# Changing a nanobody against a lipocalin-like protein

The target is a lipocalin-like domain-containing protein from Flavobacteriaceae, possibly just one domain of it. Its site comprises strands and loops at positions 39–42, 91–96, 109–111 and 121–127.

Target: MNKKILFFLFGIVLLGCAKNNPEEQLEHLTGYWEIDRVEITEDSVINYKVNATVDYIEFDGEEGFRKKVKPQFDGSYKTSEDIEEISAQIENDSLRLHYKTPFDEWTETVISAEEDKFSVLNRDGKIYHYTKFTSLLDENEEEK

Starting nanobody: EVQLVESGGGLVQAGGSLRLSCVASGITISNDVLAWYRQPPGNERDWVATIYNGVPLYADSVKGRFTVSRDNAKNTLYLQMNSLEPEDTATYYCWDYNDRIWGQGTLVTVSS

Structure prediction before any mutation:
């Protein structure tokens, strides 16, 4: 395979996929997600390797929710009763997620969202990076 | 050759106002996540404000007193600081998340 052709195609893909639009971002958010890192600045990053809980996010159109789940060894999930309702809106060419609970409301802004990762700017000024969660059972099936 | 340069710091009496500027060169900041941080003497850097696509966020300690904004034509990030308090004394830095660079800082001293 010619390296020049590969670099050219790679370059085109990067330019065309450098930013995805808010509507495309929303299409990627449904799923099981684990926190990868919280970025404050270059010198202040909190990294996560193993998480006891995972975020489950689901959207039906512009309305959805988020809840914490605990993956079990048998591939099931133990859920909590605490649910954060989410309303998605596109504002200033950005996907904004409006969260609501009985006690609080806040907004996060999606910076990027792809099939296996997304990041958000939280109201605390930090950038939260998530990766798609894959259970141990799913990993074993992929190896087969 | 990418850099951020802050200016507008100085000595001001409590209750006064200052406007800080952060001029970017070598990059276009119009689509970046841009932030102001401050480092009080002898302390760690604290988050002050962030702006992304016209959406501002503020630390609780400055909300209602400070305004972050961006002028894309001048490639400049601003921080308007009103009702300054002695606790606002710090070196103020701009941060560009996308290019992962700091400015050099501008000192703000608020006297009582």
């Amino acid at each position: 395979m010619n390296k020049k052709i590969l670099f050219f195609l790679f370059g085109i893909v990067l330019l065309g996929c450098a930013k995805n639009n808010p509507e495309e971002q929303l299409e990627h958010l449904t799923g099981y997600w684990e926190i990868d890192r919280v970025e404050i600045t270059e010198d202040s990053v909190i990294n996560y390797k193993v998480n006891a809980t995972v975020d489950y996010i689901e959207f039906d159109g512009e309305e959805g929710f988020r809840k914490k789940v605990k993956p079990q060894f048998d591939g099931s999930y133990k859920t909590s009763e605490d649910i954060e309702e989410i309303s998605a809106q596109i504002e200033n060419d950005s996907l904004r997620l409006h969260y609501k609970t009985p006690f609080d409301e806040w907004t996060e802004t999606v910076i990027s969202a792809e099939e296996d990762k997304f990041s958000v700017l939280n109201r605390d000024g930090k950038i939260y990076h998530y990766t798609k969660f894959t259970s141990l059972l799913d990993e074993n099936e992929e190896e087969k | 050759e990418v850099q951020l340069v802050e200016s507008g710091g100085g000595l001001v009496q409590a209750g006064g106002s200052l406007r800080l500027s952060c001029v970017a060169s070598g990059i276009t900041i119009s689509n970046d996540v841009l932030a102001w941080y401050r480092q009080p003497p002898g302390n760690e850097r604290d988050w002050v404000a962030t702006i992304y696509n016209g959406v501002p966020l503020y630390a609780d300690s400055v909300k209602g007193r400070f305004t972050v904004s961006r002028d894309n034509a001048k490639n400049t990030l601003y921080l308007q600081m009103n009702s300054l308090e002695p606790e606002d004394t710090a070196t103020y830095y701009c941060w560009d998340y996308n290019d992962r660079i700091w400015g050099q800082g501008t000192l703000v001293t608020v006297s009582s």

Numbering is sequential along each chain rather than by an antibody scheme. All structures and outcomes here are computed, and none is confirmed by experiment. Each candidate changes the baseline, the best design so far.

## Histidine in place of Tyr97

The nanobody's Tyr97, in CDR3, rests against the target's Glu39 and Ile127. If it becomes histidine, does predicted binding suffer?

No, it improves, and this becomes the baseline. Histidine keeps the Ile127 contact and hydrogen-bonds to Glu39, so a smaller, polar ring probably suits this partly acidic spot.

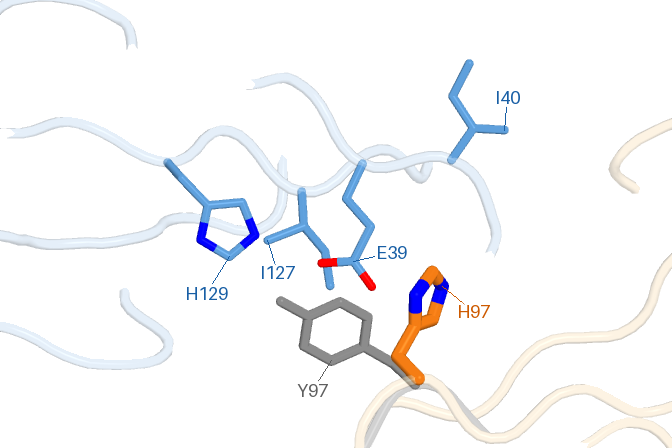
Histidine in place of Tyr97, with the old side chain gray, the new one orange, and target residues including Glu39 and Ile127 blue. The close-ups each come from a single predicted structure, whose polar contacts are dashed; the text counts only contacts that most of the models share.

## Valine in place of Leu57

Leu57, in CDR2, touches the target's Leu121 and Arg123. Does valine cost any predicted binding?

No, binding holds, and the baseline stays. Valine reaches only Leu121, but hydrogen bonds appear elsewhere, to the target's Ile111, Asn92 and Glu42, perhaps compensating.

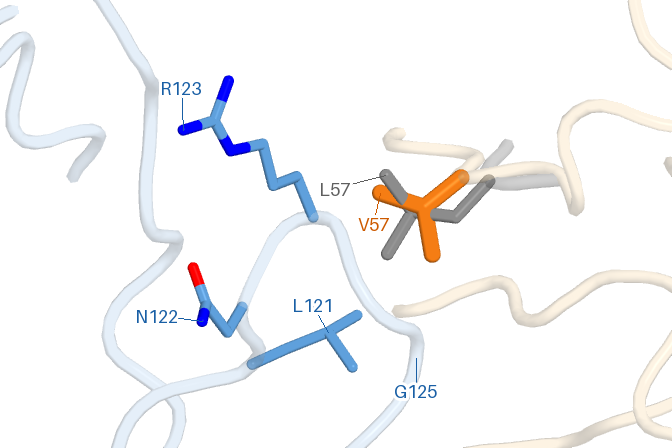
Valine in place of Leu57, near the target's Leu121 and Arg123.

## Alanine in place of Thr50

Thr50, in CDR2, lies against the target's Leu121. With alanine, is predicted binding up, down or flat?

Far down. No reliable binding arrangement emerges, so the cause is uncertain, but alanine may be too small to fill the space beside Leu121.

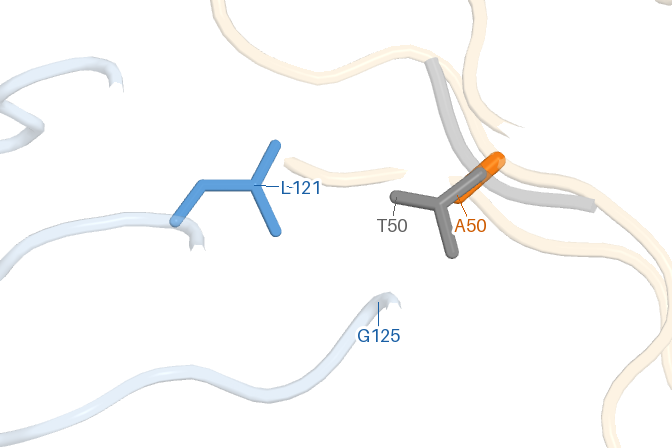
Alanine in place of Thr50, overlaid on the earlier pose near the target's Leu121 and Gly125.

## Leucine in place of Gly54

Gly54, in CDR2, only grazes the target's Asn92. Does leucine make predicted binding worse or better?

Better, and the baseline now includes it. Leucine settles against Asn92, the nanobody's Asn53 gains contact and a hydrogen bond with the target's Asp93 backbone, and its Arg100 bonds to the target's Glu42 backbone. Replacing flexible glycine may steady the loop.

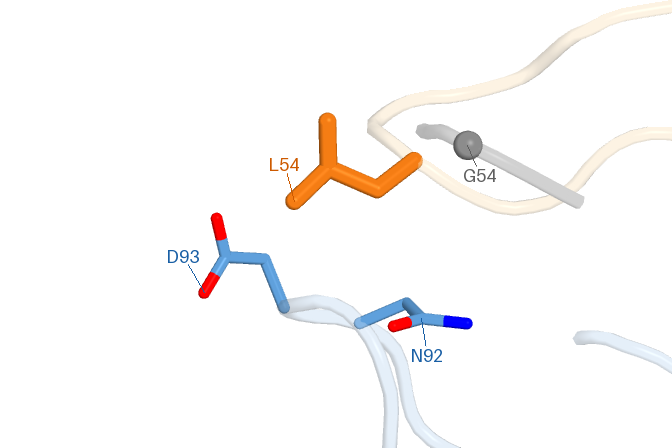
Leucine in place of Gly54, beside the target's Asn92 and Asp93.

## Valine in place of Leu57, on the newer baseline

Leu57 still touches the target's Leu121 and Arg123. Does valine damage the modelled interface now?

No, predicted binding is about level, so leucine stays. Valine keeps both partners, although the nanobody's Arg100 loses its links to the target's Glu39 and Glu42. Either greasy side chain seems adequate.

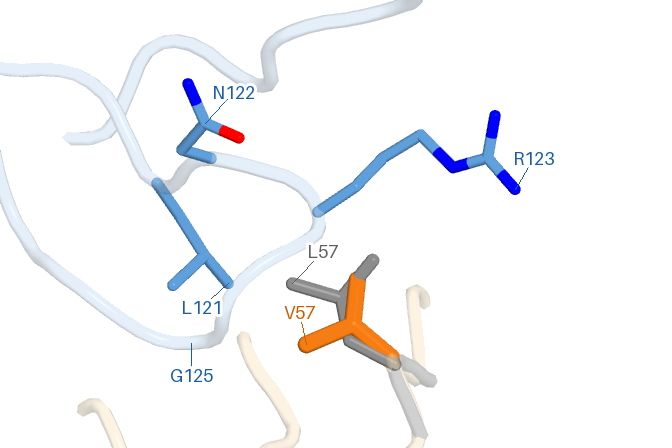
Valine in place of Leu57, with the target's Leu121, Asn122 and Arg123.

## Aspartate in place of Val55

Val55, in CDR2, leans on the target's Arg96. If it becomes aspartate, does predicted binding suffer?

Yes, it does. Aspartate adds a salt bridge to Arg96, but the nanobody's Asn53 no longer nestles against the target's Asp93. The bridge may not repay the cost of stripping water from a charged group.

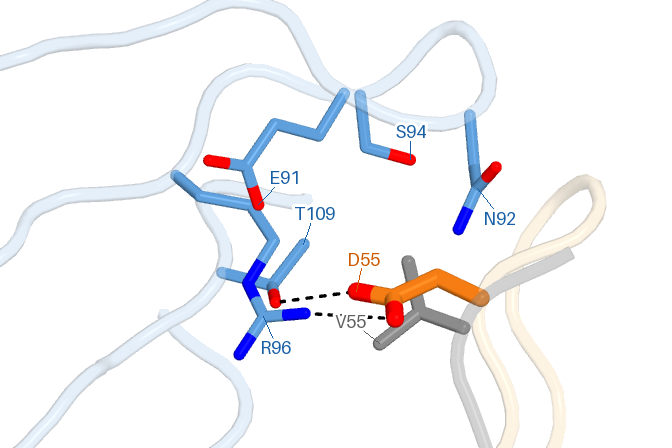
Aspartate in place of Val55, near the target's Glu91 and Arg96.

## Asparagine in place of Leu57

Does trading Leu57, with its contacts to the target's Leu121 and Arg123, for asparagine cost any predicted binding?

Yes, binding weakens. Asparagine touches Arg123 but loses Leu121. Since valine keeps Leu121 and holds level, that hydrophobic contact is probably the one that matters.

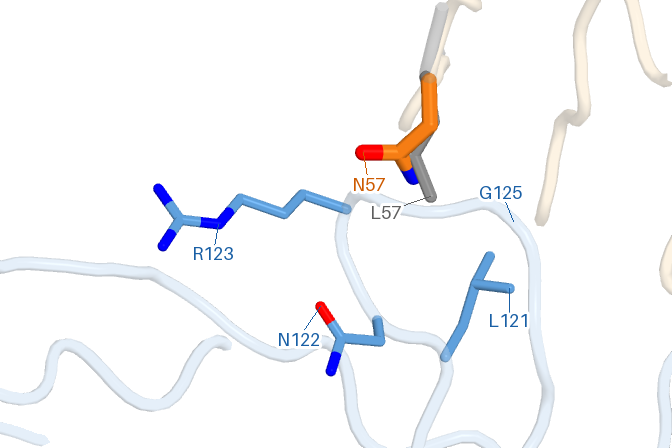
Asparagine in place of Leu57, near the target's Leu121 and Arg123.

## Tyrosine in place of Val33

Val33, in CDR1, meets the target's Ile111 and Ile127. Up, down or flat: where does tyrosine take predicted binding?

Sharply down, with no trustworthy placement of the nanobody. The ring is probably too bulky for the space by these isoleucines.

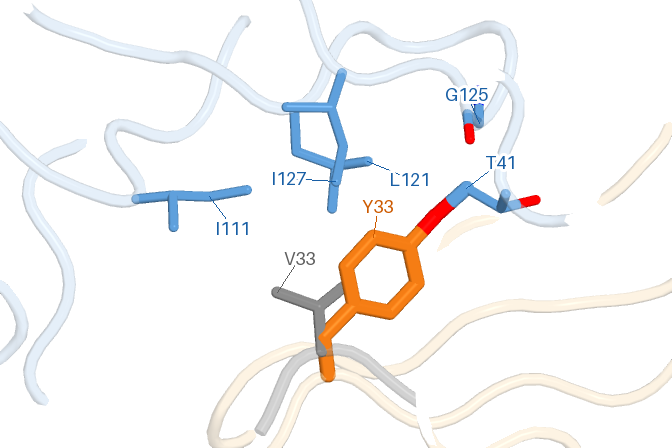
Tyrosine in place of Val33, near the target's Ile111, Leu121 and Ile127.

## Serine in place of Leu54

Leu54 rests on the target's Asn92. Is predicted binding worse or better with serine?

Most likely neither, so leucine remains. Serine keeps the contact and hydrogen-bonds to Asn92 through its backbone, while the nanobody's Arg100 loses its bond to the target's Glu42. A large hydrophobic side chain appears unnecessary here.

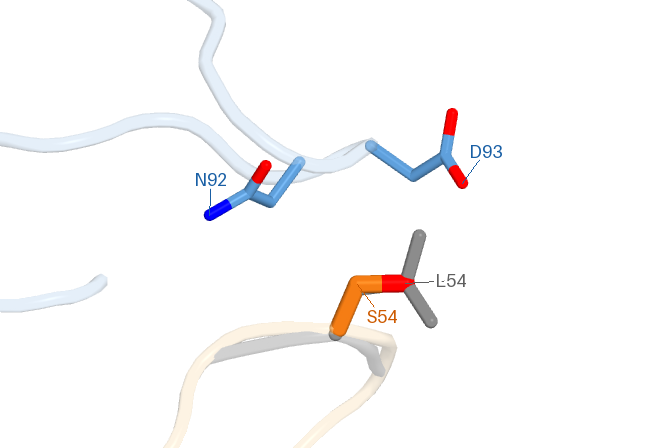
Serine in place of Leu54, beside the target's Asn92 and Asp93.

## Tryptophan in place of Val33

Does putting tryptophan where Val33 meets the target's Ile111 and Ile127 damage the interface?

Yes, predicted binding suffers badly, and the complex cannot be placed with confidence. As with tyrosine, crowding is the likely reason.

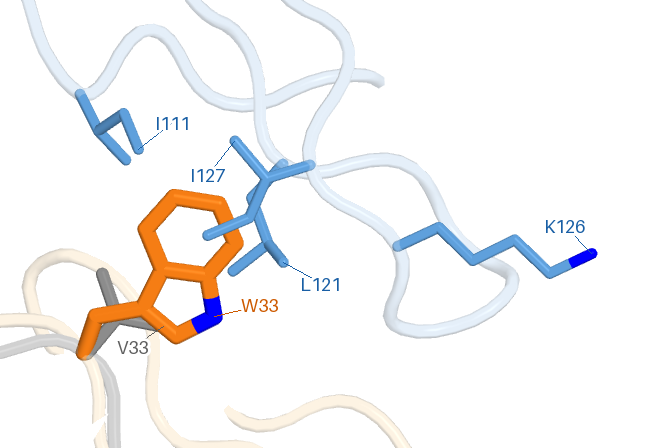
Tryptophan in place of Val33, overlaid on the earlier pose near the target's Ile111 and Ile127.

## Tryptophan, threonine, threonine and lysine in place of Tyr52, Asn53, Leu54 and Arg100

In CDR2, Tyr52 covers the target's Thr109 and Ile111, Asn53 bonds to its Asp93 and Ser94, and Leu54 touches its Asn92. Arg100, in CDR3, holds its Glu39 and Glu42. If all four change, does predicted binding suffer?

Yes, severely, leaving no dependable arrangement. Extra bulk at 52 or lost bonds at 53 could contribute, but no change can be singled out.

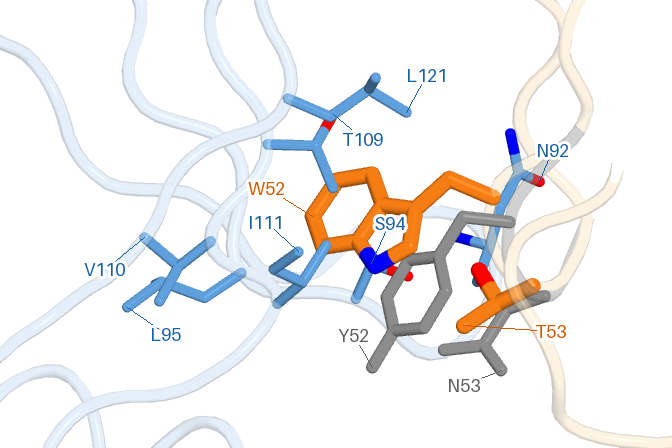
Tryptophan and threonine in place of Tyr52 and Asn53, overlaid on the earlier pose near the target's Ser94, Thr109 and Ile111.

## Aspartate in place of His97

His97 hydrogen-bonds to the target's Glu39 and touches its Ile127. Does aspartate cost any predicted binding?

Yes, a great deal, and the nanobody's position becomes uncertain. Aspartate probably repels Glu39 and lacks the ring that tyrosine and histidine offer Ile127.

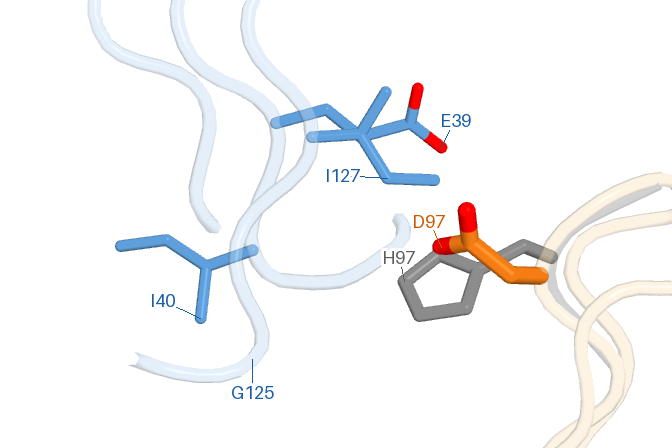
Aspartate in place of His97, overlaid on the earlier pose near the target's Glu39 and Ile127.

## Tyrosine, phenylalanine, arginine and serine in place of Asn31, Leu54, Leu57 and Arg100

Asn31, in CDR1, hydrogen-bonds to the target's Asn20. The leucines touch its Asn92, Leu121 and Arg123, and Arg100 engages its Glu39 and Glu42. Is predicted binding up, down or flat after these changes?

Steeply down, without a credible complex. Arginine may repel the target's Arg123, and serine cannot form the Glu39 salt bridge, but the effects are inseparable.

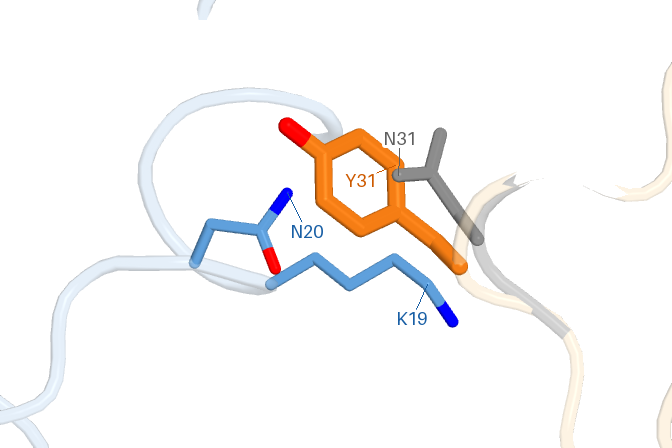
Tyrosine in place of Asn31, overlaid on the earlier pose near the target's Lys19 and Asn20.

## Glutamate in place of Trp95

Trp95, in CDR3, lies against the target's Thr41 and Glu42. Does glutamate make predicted binding worse or better?

Much worse, and no convincing arrangement is found. Losing the broad ring and bringing negative charge near Glu42 probably both hurt.

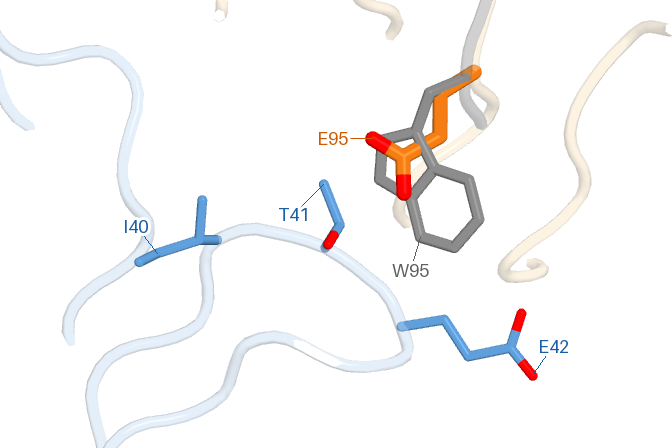
Glutamate in place of Trp95, overlaid on the earlier pose near the target's Thr41 and Glu42.

## Isoleucine, glutamate, tyrosine and histidine in place of Tyr52, Val55, Leu57 and Arg100

Tyr52 contacts the target's Thr109 and Ile111, Val55 its Arg96, Leu57 its Leu121 and Arg123, and Arg100 its Glu39 and Glu42. Does this combination damage the interface?

Yes, predicted binding falls heavily, and the docking is unreliable. Glutamate echoes the unfavorable aspartate at 55, though any of the changes could contribute.

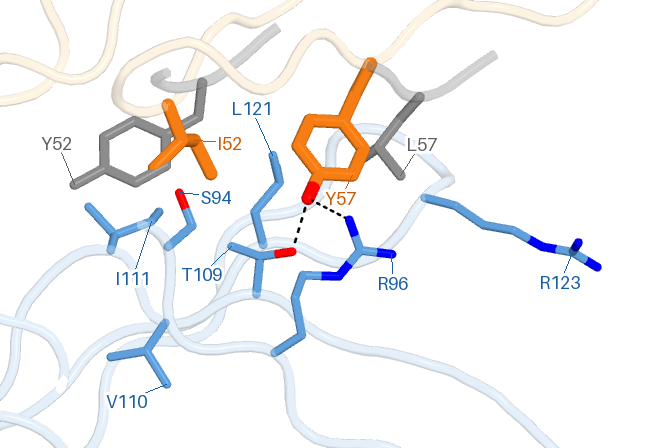
Isoleucine and tyrosine in place of Tyr52 and Leu57, near the target's Thr109, Ile111, Leu121 and Arg123.

## Aspartate, phenylalanine, alanine and lysine in place of Asn31, Tyr52, Leu54 and Arg100

Asn31 bonds to the target's Asn20, Tyr52 covers its Thr109 and Ile111, Leu54 touches its Asn92, and Arg100 holds its Glu39 and Glu42. If these all change, does predicted binding suffer?

No, it improves, and all four enter the baseline. Asp31 has no steady partner, Phe52 keeps tyrosine's contacts, and Lys100 retains the Glu39 salt bridge without the Glu42 bond. Ala54 touches Asn92 and hydrogen-bonds to it through the backbone. Those bonds may help, but the credit belongs to the set.

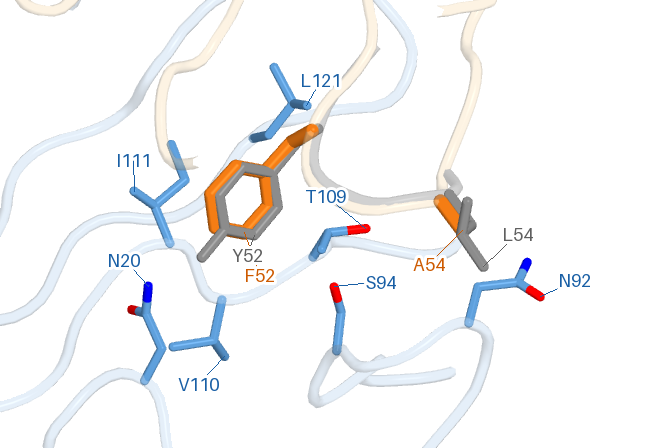
Phenylalanine and alanine in place of Tyr52 and Leu54, near the target's Asn92, Thr109 and Ile111.

## Histidine, threonine, phenylalanine and arginine in place of Val33, Asn53, Trp95 and Lys100

Val33 meets the target's Ile111 and Ile127, Asn53 its Asp93 and Ser94, Trp95 its Thr41 and Glu42, and Lys100 its Glu39. Do these changes cost any predicted binding?

Yes, the loss is large, and no arrangement is well supported. Another ring at 33 is a plausible cause, though it is not isolated here.

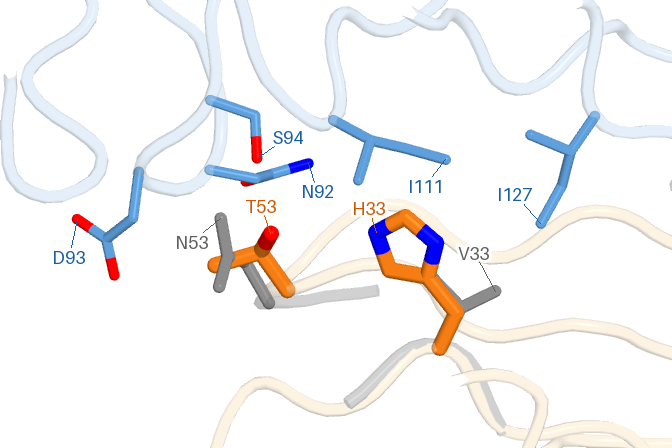
Histidine and threonine in place of Val33 and Asn53, overlaid on the earlier pose near the target's Asp93, Ser94, Ile111 and Ile127.

## Arginine in place of Val55

Val55 still leans on the target's Arg96. With arginine, is predicted binding up, down or flat?

Far down. Arginine forms a salt bridge with the target's Glu91 but sits close to the like-charged Arg96. The nanobody's Val33 gains contact with the target's Leu121, while its Asn53, Ala54 and His97 lose hydrogen bonds. Given aspartate's result, this spot seems to prefer an uncharged residue.

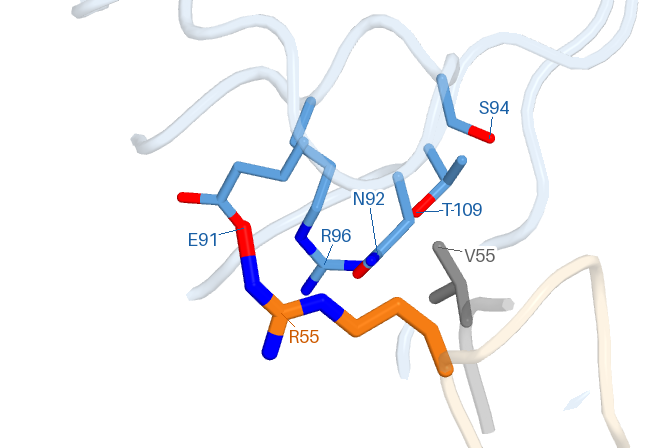
Arginine in place of Val55, near the target's Glu91 and Arg96.

## What the predictions favor

The best design carries Asp31, Phe52, Ala54, His97 and Lys100. Its modelled interface is confident, and its predicted binding is far better than at the start.

Final nanobody: EVQLVESGGGLVQAGGSLRLSCVASGITISDDVLAWYRQPPGNERDWVATIFNAVPLYADSVKGRFTVSRDNAKNTLYLQMNSLEPEDTATYYCWDHNDKIWGQGTLVTVSS

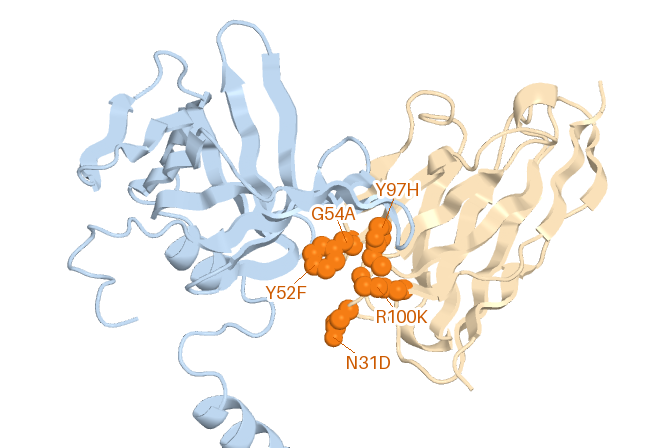
The final complex, with the target pale blue, the nanobody pale orange, and side chains that differ from the start as orange spheres.

Against the target's hydrophobic Ile111, Leu121 and Ile127, the predictions favor compact Val33, threonine over alanine at 50, and leucine or valine at 57. The better designs also keep a tyrosine or phenylalanine at 52.

By the target's Glu39, Thr41 and Glu42, they favor His97 and Trp95, with lysine or arginine at 100. Along its 92–96 stretch, the best design has hydrogen-bonding Asn53 and uncharged Val55, while leucine, serine and alanine all appear acceptable at 54. Framework residues Tyr37, Trp47 and Trp102 also contact the target, but their preferences are untested.

The predictions argue against large rings at 33, acids at 95 or 97, polar asparagine at 57, and either charge at 55, even when it brings a new salt bridge.